# Reading the Helical Face of FliS with a Nanobody

The nanobody in this story covers a mostly greasy strip of helix on its target, edged by polar and charged residues and by a short loop. The target is the flagellar secretion chaperone FliS from Opitutaceae; FliS proteins hold flagellin subunits before their export. Structures and effects alike are computed, with each mutant judged at the predicted binding interface, and nothing here is measured.

Target sequence, FliS: MNHAHEFARIYQAQAVLTTNPGNLVLMLYDGATRFINQAIDADSESDETVRIQRMHTYIVKAQNILIELRANLDFNAGGDYARDLDRLYDYYIRRLMQANLQKSTEPLNEVIGLLGQLRSGWAEMLLKQSANEPVCSVA

Starting nanobody sequence: QVQLVESGGGLVRTGGSLRLSCAASGSISGFNAFKWYRQAPGLQREWIATILPFDIVEYASSVEGRFTGSRENEETVYLYLNNLEPEDTAVYYCEVSVIRTGASYWGQGTQVTVSS

Structure prediction before any mutation:
């Protein structure tokens, strides 16, 4: 399976966003990571009520990004890779829920690491896709 | 069919500010991204900013720190242009892309002219 071509097909809009075709997904990964980091930072709040409320708020914001990413997968175009991403996003959402229920940062740090790996893979595939796309003169 | 309408352009002096608006004429179903572009006379169209939901905004280095993008809702975004310079003179365009379908819609542009 050629991951670069499957990746482009998984999120159909990538093919029509000529200036930054894959940047939208990278921006969403970065946004989710930022919210999870803010949840981790909230664990340092001395007021327990504020700590719990802030952790909840940021964890939910990260989950909402992942939920939106799942909702926009194209399973027909993306095949097995789209199903793999769906399972990964589901796992991240579930681990974030566990962190929220326990008010624990360990699952948050786990998800950040996994998102970072996914982001790096996505960025690398987009780079390879750009390098392999010929300049078409048939216009 | 969705149409985008940019507004808020005009003539300003160097150092001035403007707020550009981009509004869709119909409902945009689904997760979407708004982008701002500009095209100065004789130059290629330049990407300026991308505005996603969740308060996620990305800027071109040429305008970072001076321009601020924001989203009011799923159909309306703004671009705040601060500390304008003559080099910012261009027609400013917005585009919206629906992530799930790949559909893309463009506005017709609004003129910004910065005088010295």
């Amino acid at each position: 399976m050629n991951h670069a071509h499957e990746f482009a097909r998984i999120y159909q809009a990538q093919a029509v966003l000529t200036t930054n075709p894959g940047n939208l997904v990278l921006m969403l990964y970065d946004g989710a990571t930022r919210f999870i980091n803010q949840a981790i930072d909230a664990d340092s709040e001395s007021d327990e009520t504020v700590r719990i409320q802030r952790m909840h708020t940021y964890i939910v914001k990260a989950q909402n990004i992942l939920i939106e990413l799942r909702a926009n997968l194209d399973f027909n175009a993306g095949g097995d890779y789209a199903r793999d991403l769906d399972r990964l996003y589901d796992y991240y959402i579930r681990r974030l829920m566990q962190a929220n229920l326990q008010k624990s940062t360990e699952p948050l740090n786990e998800v950040i690491g996994l998102l970072g790996q996914l982001r790096s893979g996505w960025a690398e595939m987009l780079l390879k896709q750009s390098a392999n796309e010929p300049v078409c003169s048939v216009a | 069919q969705v149409q985008l309408v940019e507004s808020g352009g005009g003539l300003v002096r160097t150092g001035g500010s403007l707020r550009l608006s981009c509004a869709a004429s119909g409902s945009i179903s689904g997760f979407n991204a708004f982008k701002w572009y500009r095209q100065a006379p004789g130059l290629q169209r330049e990407w300026i900013a991308t505005i996603l939901p969740f308060d996620i905004v990305e800027y071109a280095s040429s305008v970072e720190g001076r321009f601020t993008g924001s989203r009011e809702n799923e159909e309306t975004v703004y671009l705040y242009l601060n500390n304008l310079e003559p080099e910012d003179t261009a027609v400013y365009y917005c585009e919206v892309s629906v992530i799930r379908t790949g559909a893309s819609y463009w506005g017709q542009g609004t003129q910004v002219t910065v005088s010295s």

Binder residues are numbered straight along the chain, not by an antibody scheme. On the target, L24, M27, L28 and G31 form the greasy centre, E68 and N72 line one side, and T19 sits in the nearby loop. The binder reaches them with three loops, CDR1, CDR2 and CDR3. Each mutant starts from the current lead, which changes only when a mutant is predicted to beat it.

## CDR1 at the edge of the helices

Q: The binder's F31 rests against the target's L28, E68 and N72, while its L52, in CDR2, covers L24, M27 and L28. What happens with F to H at position 31 and L to S at position 52?

A: The pair is expected to hurt, and by a large margin, so the starting design remains the current lead. The model finds no reliable placement for either new side chain. Both mutations put a more polar group where a greasy one lay against leucines, which probably costs contact, though the two effects can't be separated.

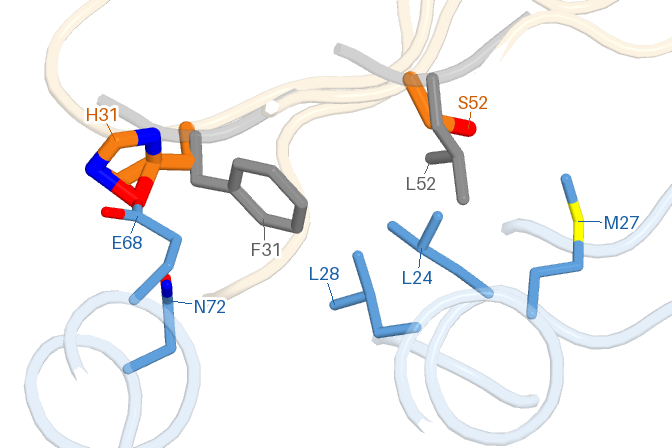
F to H at position 31 and L to S at position 52, with target residues L24, M27, L28, E68 and N72 in blue, the old side chains gray and the new ones orange. Here and below, any dashes link polar atoms that lie close in one sampled model; the description keeps to bonds found in a majority of the models.

Q: What if position 31 stays aromatic but grows, F to W, alongside V to L at position 57, where the binder's V57 only grazes the target's M27?

A: This mutant is predicted to bind much more weakly, and the lead stands. No dependable contacts can be read for W31 or L57. Both side chains are larger than the ones they replace, so crowding is a plausible cause, but it is not shown.

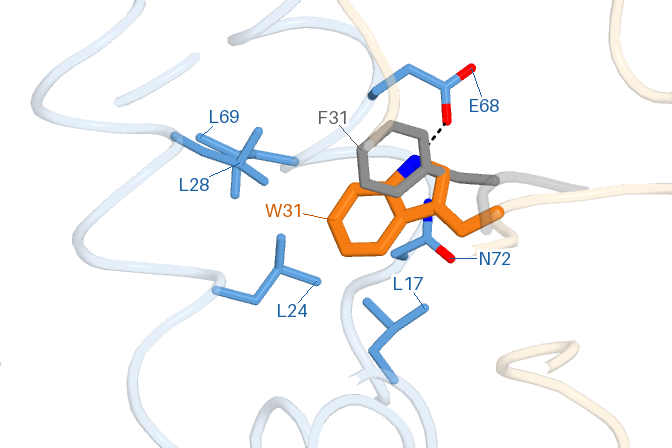
F to W at position 31, near target residues L24, L28, E68 and N72.

## CDR2 over the greasy centre

Q: The binder's I56 touches the target's M27, L28 and G31. How does I to W at position 56 fare, together with V to M at position 98, a CDR3 residue with no lasting target contact?

A: It is computed to be highly unfavorable, and neither mutation is kept. The predicted position of the mutant is too uncertain to interpret. Tryptophan is much bulkier than isoleucine and may not fit beside G31, if position 56 is the cause.

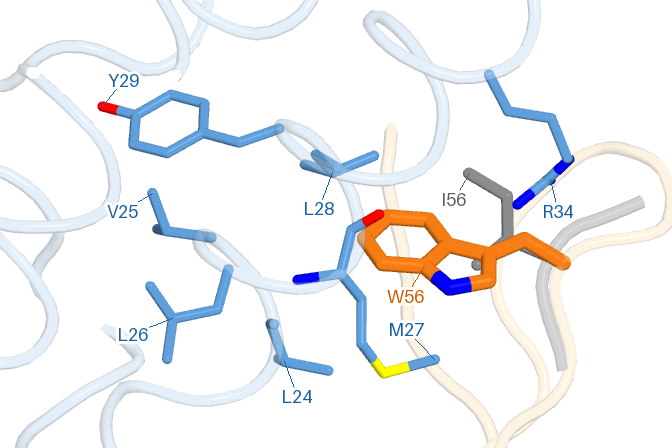
I to W at position 56, laid onto the earlier design's pose, with target residues L24, M27, L28 and R34.

Q: The binder's L52 lies over L24, M27 and L28 of the target; its neighbor D55 makes no steady contact. What do L to Y at position 52 and D to E at position 55 do together?

A: They are expected to hurt badly, and the starting design is still the lead. Once more the contacts are unresolved. Tyrosine brings both size and a polar hydroxyl to a spot held by a compact greasy residue, a possible reason for the loss. The pair says little about E55 itself.

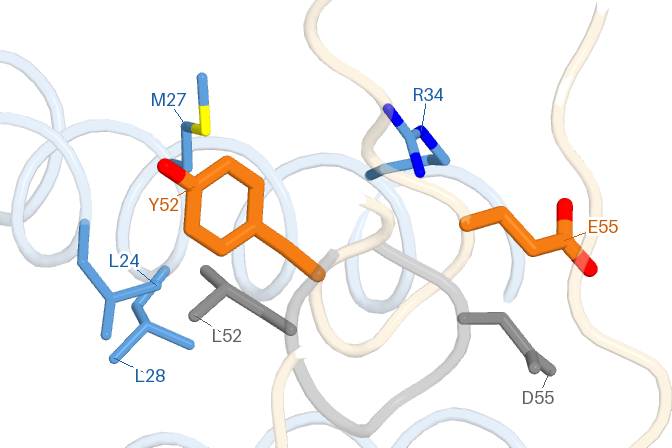
L to Y at position 52 and D to E at position 55, with target residues L24, M27, L28 and R34.

Q: The binder's E58 leans on the target's M27, and the backbone of its R100 hydrogen-bonds to N72. What follows from E to F at position 58 and R to L at position 100?

A: A much weaker interface is predicted, so both mutations are dropped. The model gives no trustworthy view of F58 or L100. Each mutation removes a charge, but the contacts don't explain the size of the loss.

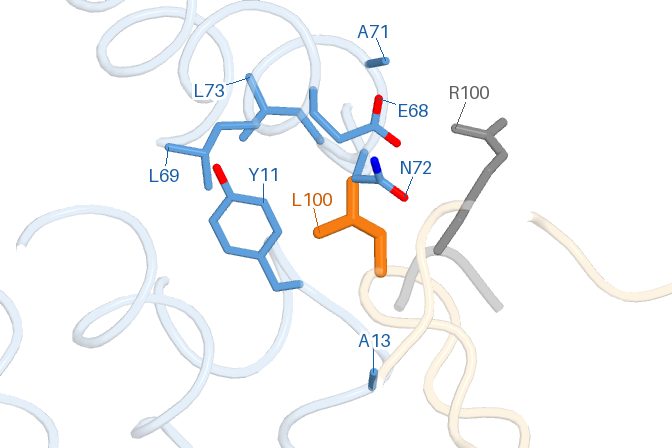
R to L at position 100, laid onto the earlier design's pose, with target residues E68, A71 and N72.

## Where CDR2 and CDR3 flank the strip

Q: D55 has no steady partner, while the binder's I99 touches the target's L24 and N72. What do D to E at position 55 and I to L at position 99 bring?

A: This mutant is predicted to bind more tightly, and it becomes the current lead with E55 and L99. E55 now forms a modelled salt bridge with the target's K61, a natural match of opposite charges. L99 keeps both of its predecessor's contacts, while L52 loses its touch on L28. The salt bridge is a likely contributor, but the mutations were not tested apart.

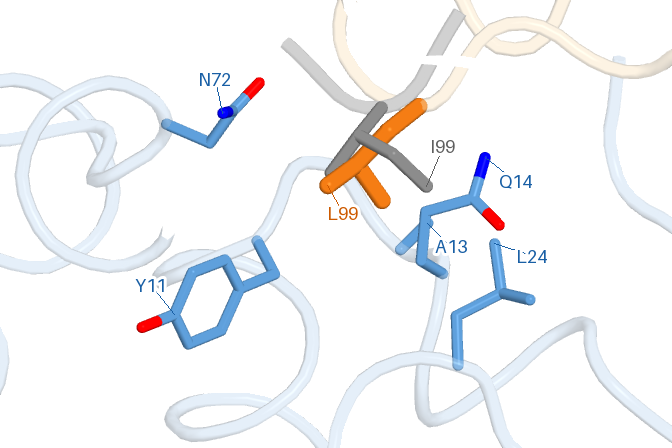
I to L at position 99, with target residues Y11, L24 and N72.

Q: In this lead, I56 still covers M27, L28 and G31, and the backbone of R100 hydrogen-bonds to the target's Q12. What about I to E at position 56 with R to K at position 100?

A: The pair is computed to be strongly unfavorable, so the lead keeps I56 and R100. No clear binding arrangement emerges. Since lysine preserves the positive charge at position 100, the negative charge placed among greasy target residues is the likelier problem.

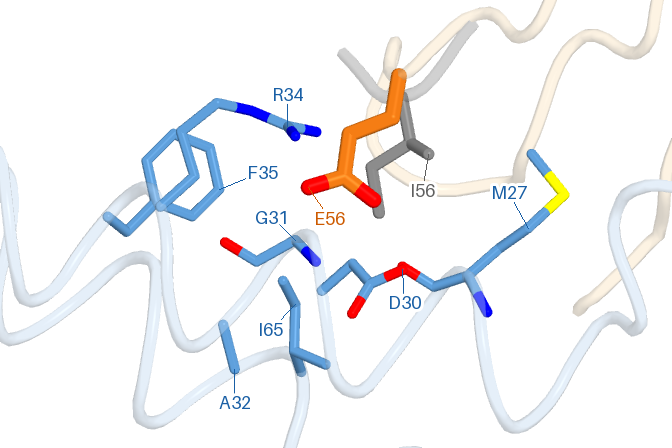
I to E at position 56, laid onto the earlier design's pose, with target residues M27, G31, R34 and F35.

Q: Would a gentler swap work: I to L at position 56, with L to N at position 99, where L99 meets L24 and N72?

A: It is expected to hurt a great deal, and the lead is unchanged. Here the contacts can be read, and the whole pose shifts. L56 now meets G31 and F35 but leaves M27 and L28, N99 only brushes P21 and N72, and the binder's A33 and E58 lose their contacts with L24 and M27. F31 gains L24, which does not make up for this. Shorter, polar asparagine probably covers L24 poorly, but either mutation could have moved the pose.

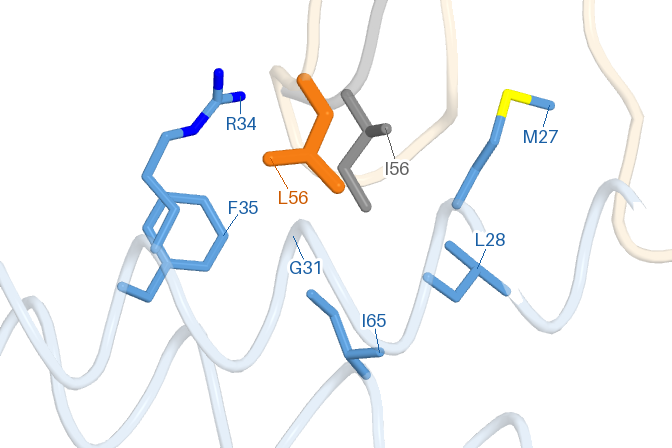
I to L at position 56, with target residues M27, L28, G31 and F35.

Q: The binder's F54 fills a space among the target's L28, N64, I65 and E68, beside I56 on M27, L28 and G31. What do F to Y at position 54 and I to F at position 56 do?

A: The mutant is predicted to bind far more weakly, and neither mutation is carried forward. Its contacts can't be assigned with any confidence. An added hydroxyl at one position and a bulkier ring at the other could both disturb a close fit.

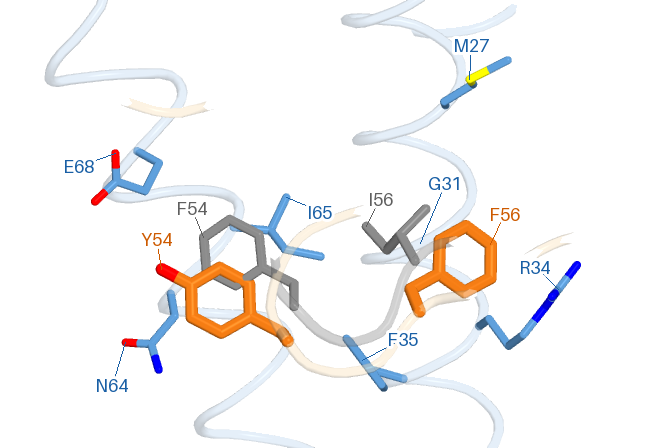
F to Y at position 54 and I to F at position 56, with target residues M27, G31, I65 and E68.

Q: In CDR3, neither S97 nor A103 holds a steady target contact in the current lead. What happens with S to Y at position 97 and A to E at position 103?

A: The pair is computed to be favorable, and the new current lead carries Y97 and E103. Y97 now covers the target's P21 and L24, and L52 regains L28. E103 still touches nothing steadily, so the aromatic surface of Y97 is the likelier source of the gain, though no mutant separates the two.

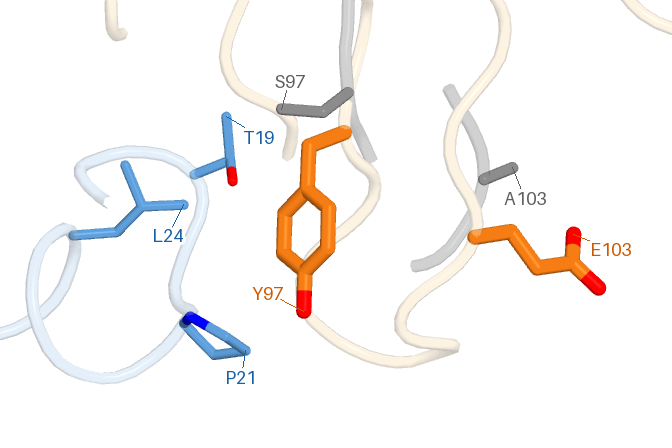
S to Y at position 97 and A to E at position 103, with target residues T19, P21 and L24.

## CDR1 and CDR3 around the leucines

Q: F31 now meets L28 and E68, and Y97 meets P21 and L24. What do F to Y at position 31 and Y to N at position 97 do together?

A: A large loss is predicted, and the lead keeps F31 and Y97. The new contacts remain undefined. Asparagine gives up the aromatic ring that lay on P21 and L24, which may matter, but this pair can't say which mutation does the damage.

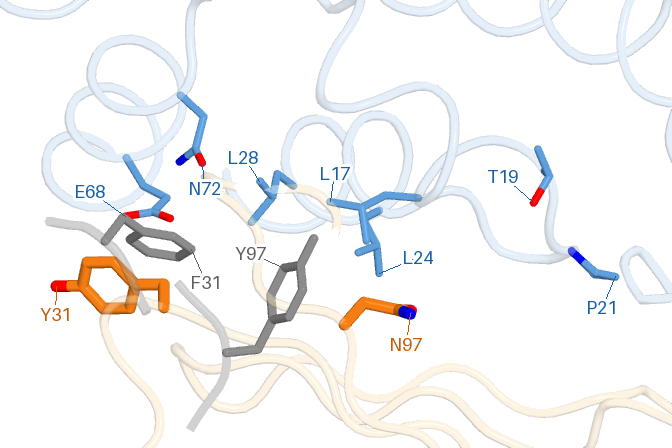
F to Y at position 31 and Y to N at position 97, with target residues P21, L24, L28 and E68.

Q: And F to Y at position 31 alone, with F31 again starting on L28 and E68?

A: Even by itself it is expected to hurt severely, so F31 stays. Y31 keeps E68 but loses L28, and the binder's L99 loses P21. The only addition is a hydroxyl, so its polarity near a greasy leucine is the probable cause.

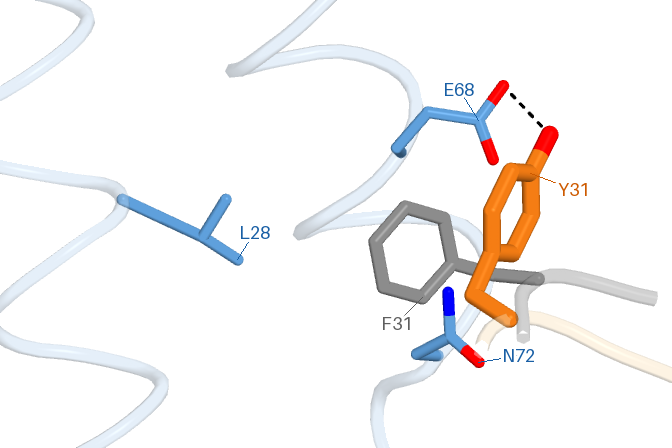
F to Y at position 31, with target residues L28, E68 and N72.

Q: Y97 sits on P21 and L24, and the binder's E95 comes only loosely near T19. What if the hydroxyl goes, Y to F at position 97, along with E to N at position 95?

A: The mutant is computed to be roughly neutral, and the lead is kept. F97 holds L24 but trades P21 for Q14, N95 has no steady contact, and the side chain of the binder's K35 loses its hydrogen bond to the backbone of T18. An aromatic ring seems to be enough here, unless the two mutations mask each other.

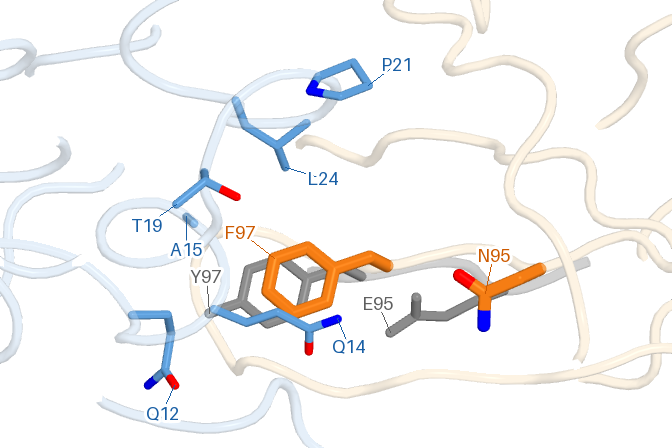
Y to F at position 97 and E to N at position 95, with target residues Q14, T19, P21 and L24.

## CDR2 once more

Q: I56 lies on M27, L28 and G31, and E58 on M27. What do I to E at position 56 and E to Q at position 58 do?

A: They are predicted to weaken binding greatly, and both are discarded. The model offers no firm contacts. As before, a charge at position 56 is a poor match for a greasy surface, though E58 changed too.

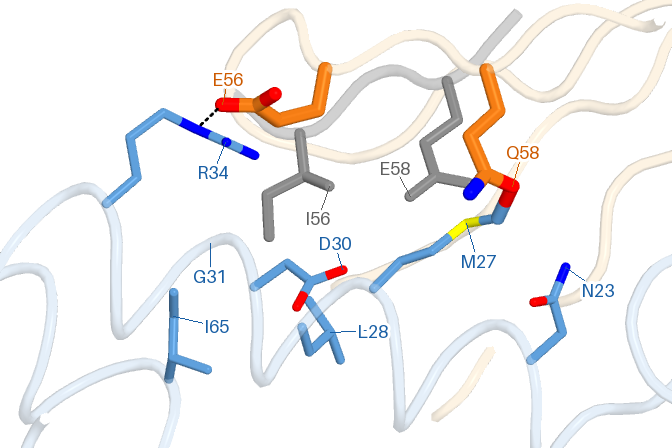
I to E at position 56 and E to Q at position 58, with target residues M27, L28, G31 and R34.

Q: F54 sits among L28, N64, I65 and E68. What does F to T at position 54 do by itself?

A: This single mutation is computed to be very unfavorable, and the lead retains F54. T54 can't be placed reliably. Threonine is small and has no ring, so it probably leaves much of that space unfilled.

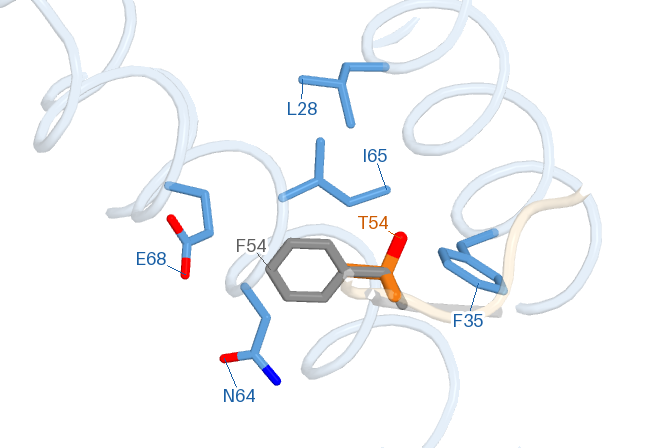
F to T at position 54, with target residues L28, N64, I65 and E68.

## CDR3 between T19 and N72

Q: In the current lead, L99 touches P21 and N72. What does L to Q at position 99 do alone?

A: It is predicted to bind more tightly, and Q99 enters the current lead. Q99 hydrogen-bonds to the target's T19 and stays against N72, giving up P21. E55 also gains F35, while K35 loses its side-chain bond to the backbone of T18. A polar side chain suits these polar neighbors, which likely explains the gain.

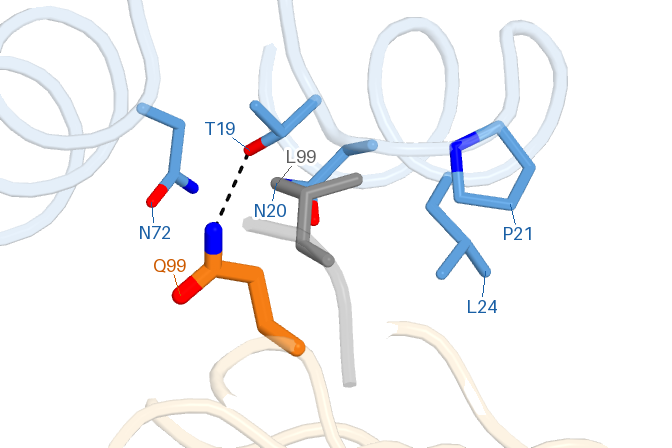
L to Q at position 99, with target residues T19, P21, L24 and N72.

Q: Y97 now hydrogen-bonds through its side chain to the backbone of T19 and covers P21 and L24; Q99 bonds to T19 and touches N72. What do Y to K at position 97 and Q to F at position 99 do?

A: The pair is expected to hurt, so Y97 and Q99 stay. The pose shifts: K97 has no steady contact, while F99 reaches Y11, L24, V25 and N72. The side chain of R100 gains a hydrogen bond to the backbone of A71, but E55 loses F35. Losing both bonds to T19 may outweigh the new greasy contact.

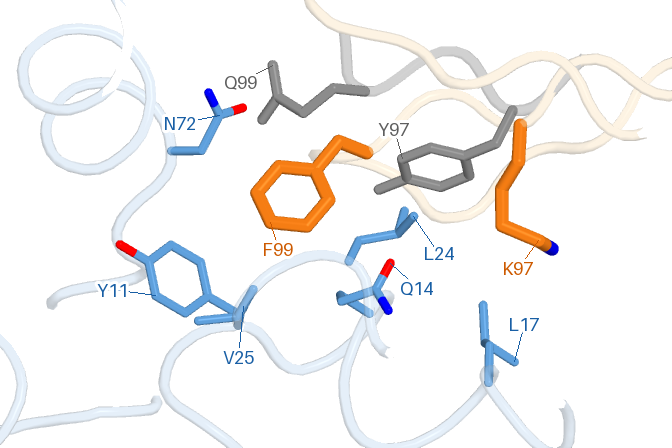
Q to F at position 99 and Y to K at position 97, with the old binder laid onto the new pose and target residues Y11, L24, V25 and N72.

The last lead, with E55, Y97, Q99 and E103, is the overall best, and is predicted to bind far more tightly than the starting design.

Final nanobody sequence: QVQLVESGGGLVRTGGSLRLSCAASGSISGFNAFKWYRQAPGLQREWIATILPFEIVEYASSVEGRFTGSRENEETVYLYLNNLEPEDTAVYYCEVYVQRTGESYWGQGTQVTVSS

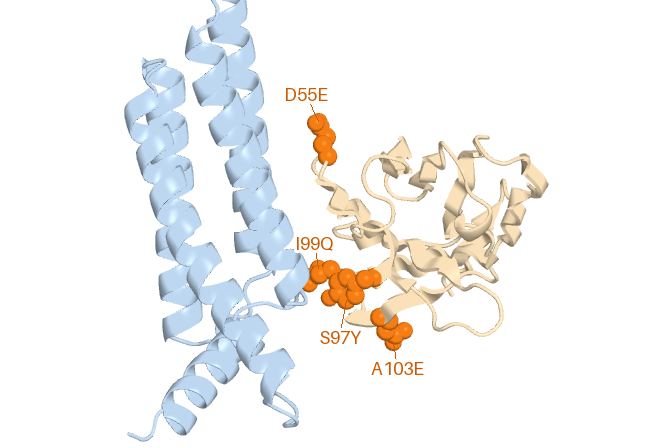
The whole final complex, with the target pale blue, the binder pale orange and the side chains that differ from the start as orange spheres.

## What this target wants from a binder

The predictions favor a greasy core. Phenylalanine is preferred at positions 31 and 54, where F to Y and F to T, respectively, are costly even alone. L52 and I56 also look best kept: every replacement tried is unfavorable, whether polar, charged or bulkier, though always alongside another mutation. E58 carries the same advice and the same doubt.

Around that core, the predictions favor chemistry matched to the neighbors: glutamate at position 55 facing K61, an aromatic residue at position 97 over L24, and glutamine at position 99 near T19 and N72. Only the glutamine is supported by a mutation tested alone. Position 100 remains unresolved, and E103 has no contact to explain any benefit. What to avoid is charge or added polarity against M27 and L28, and extra bulk where the fit already looks close.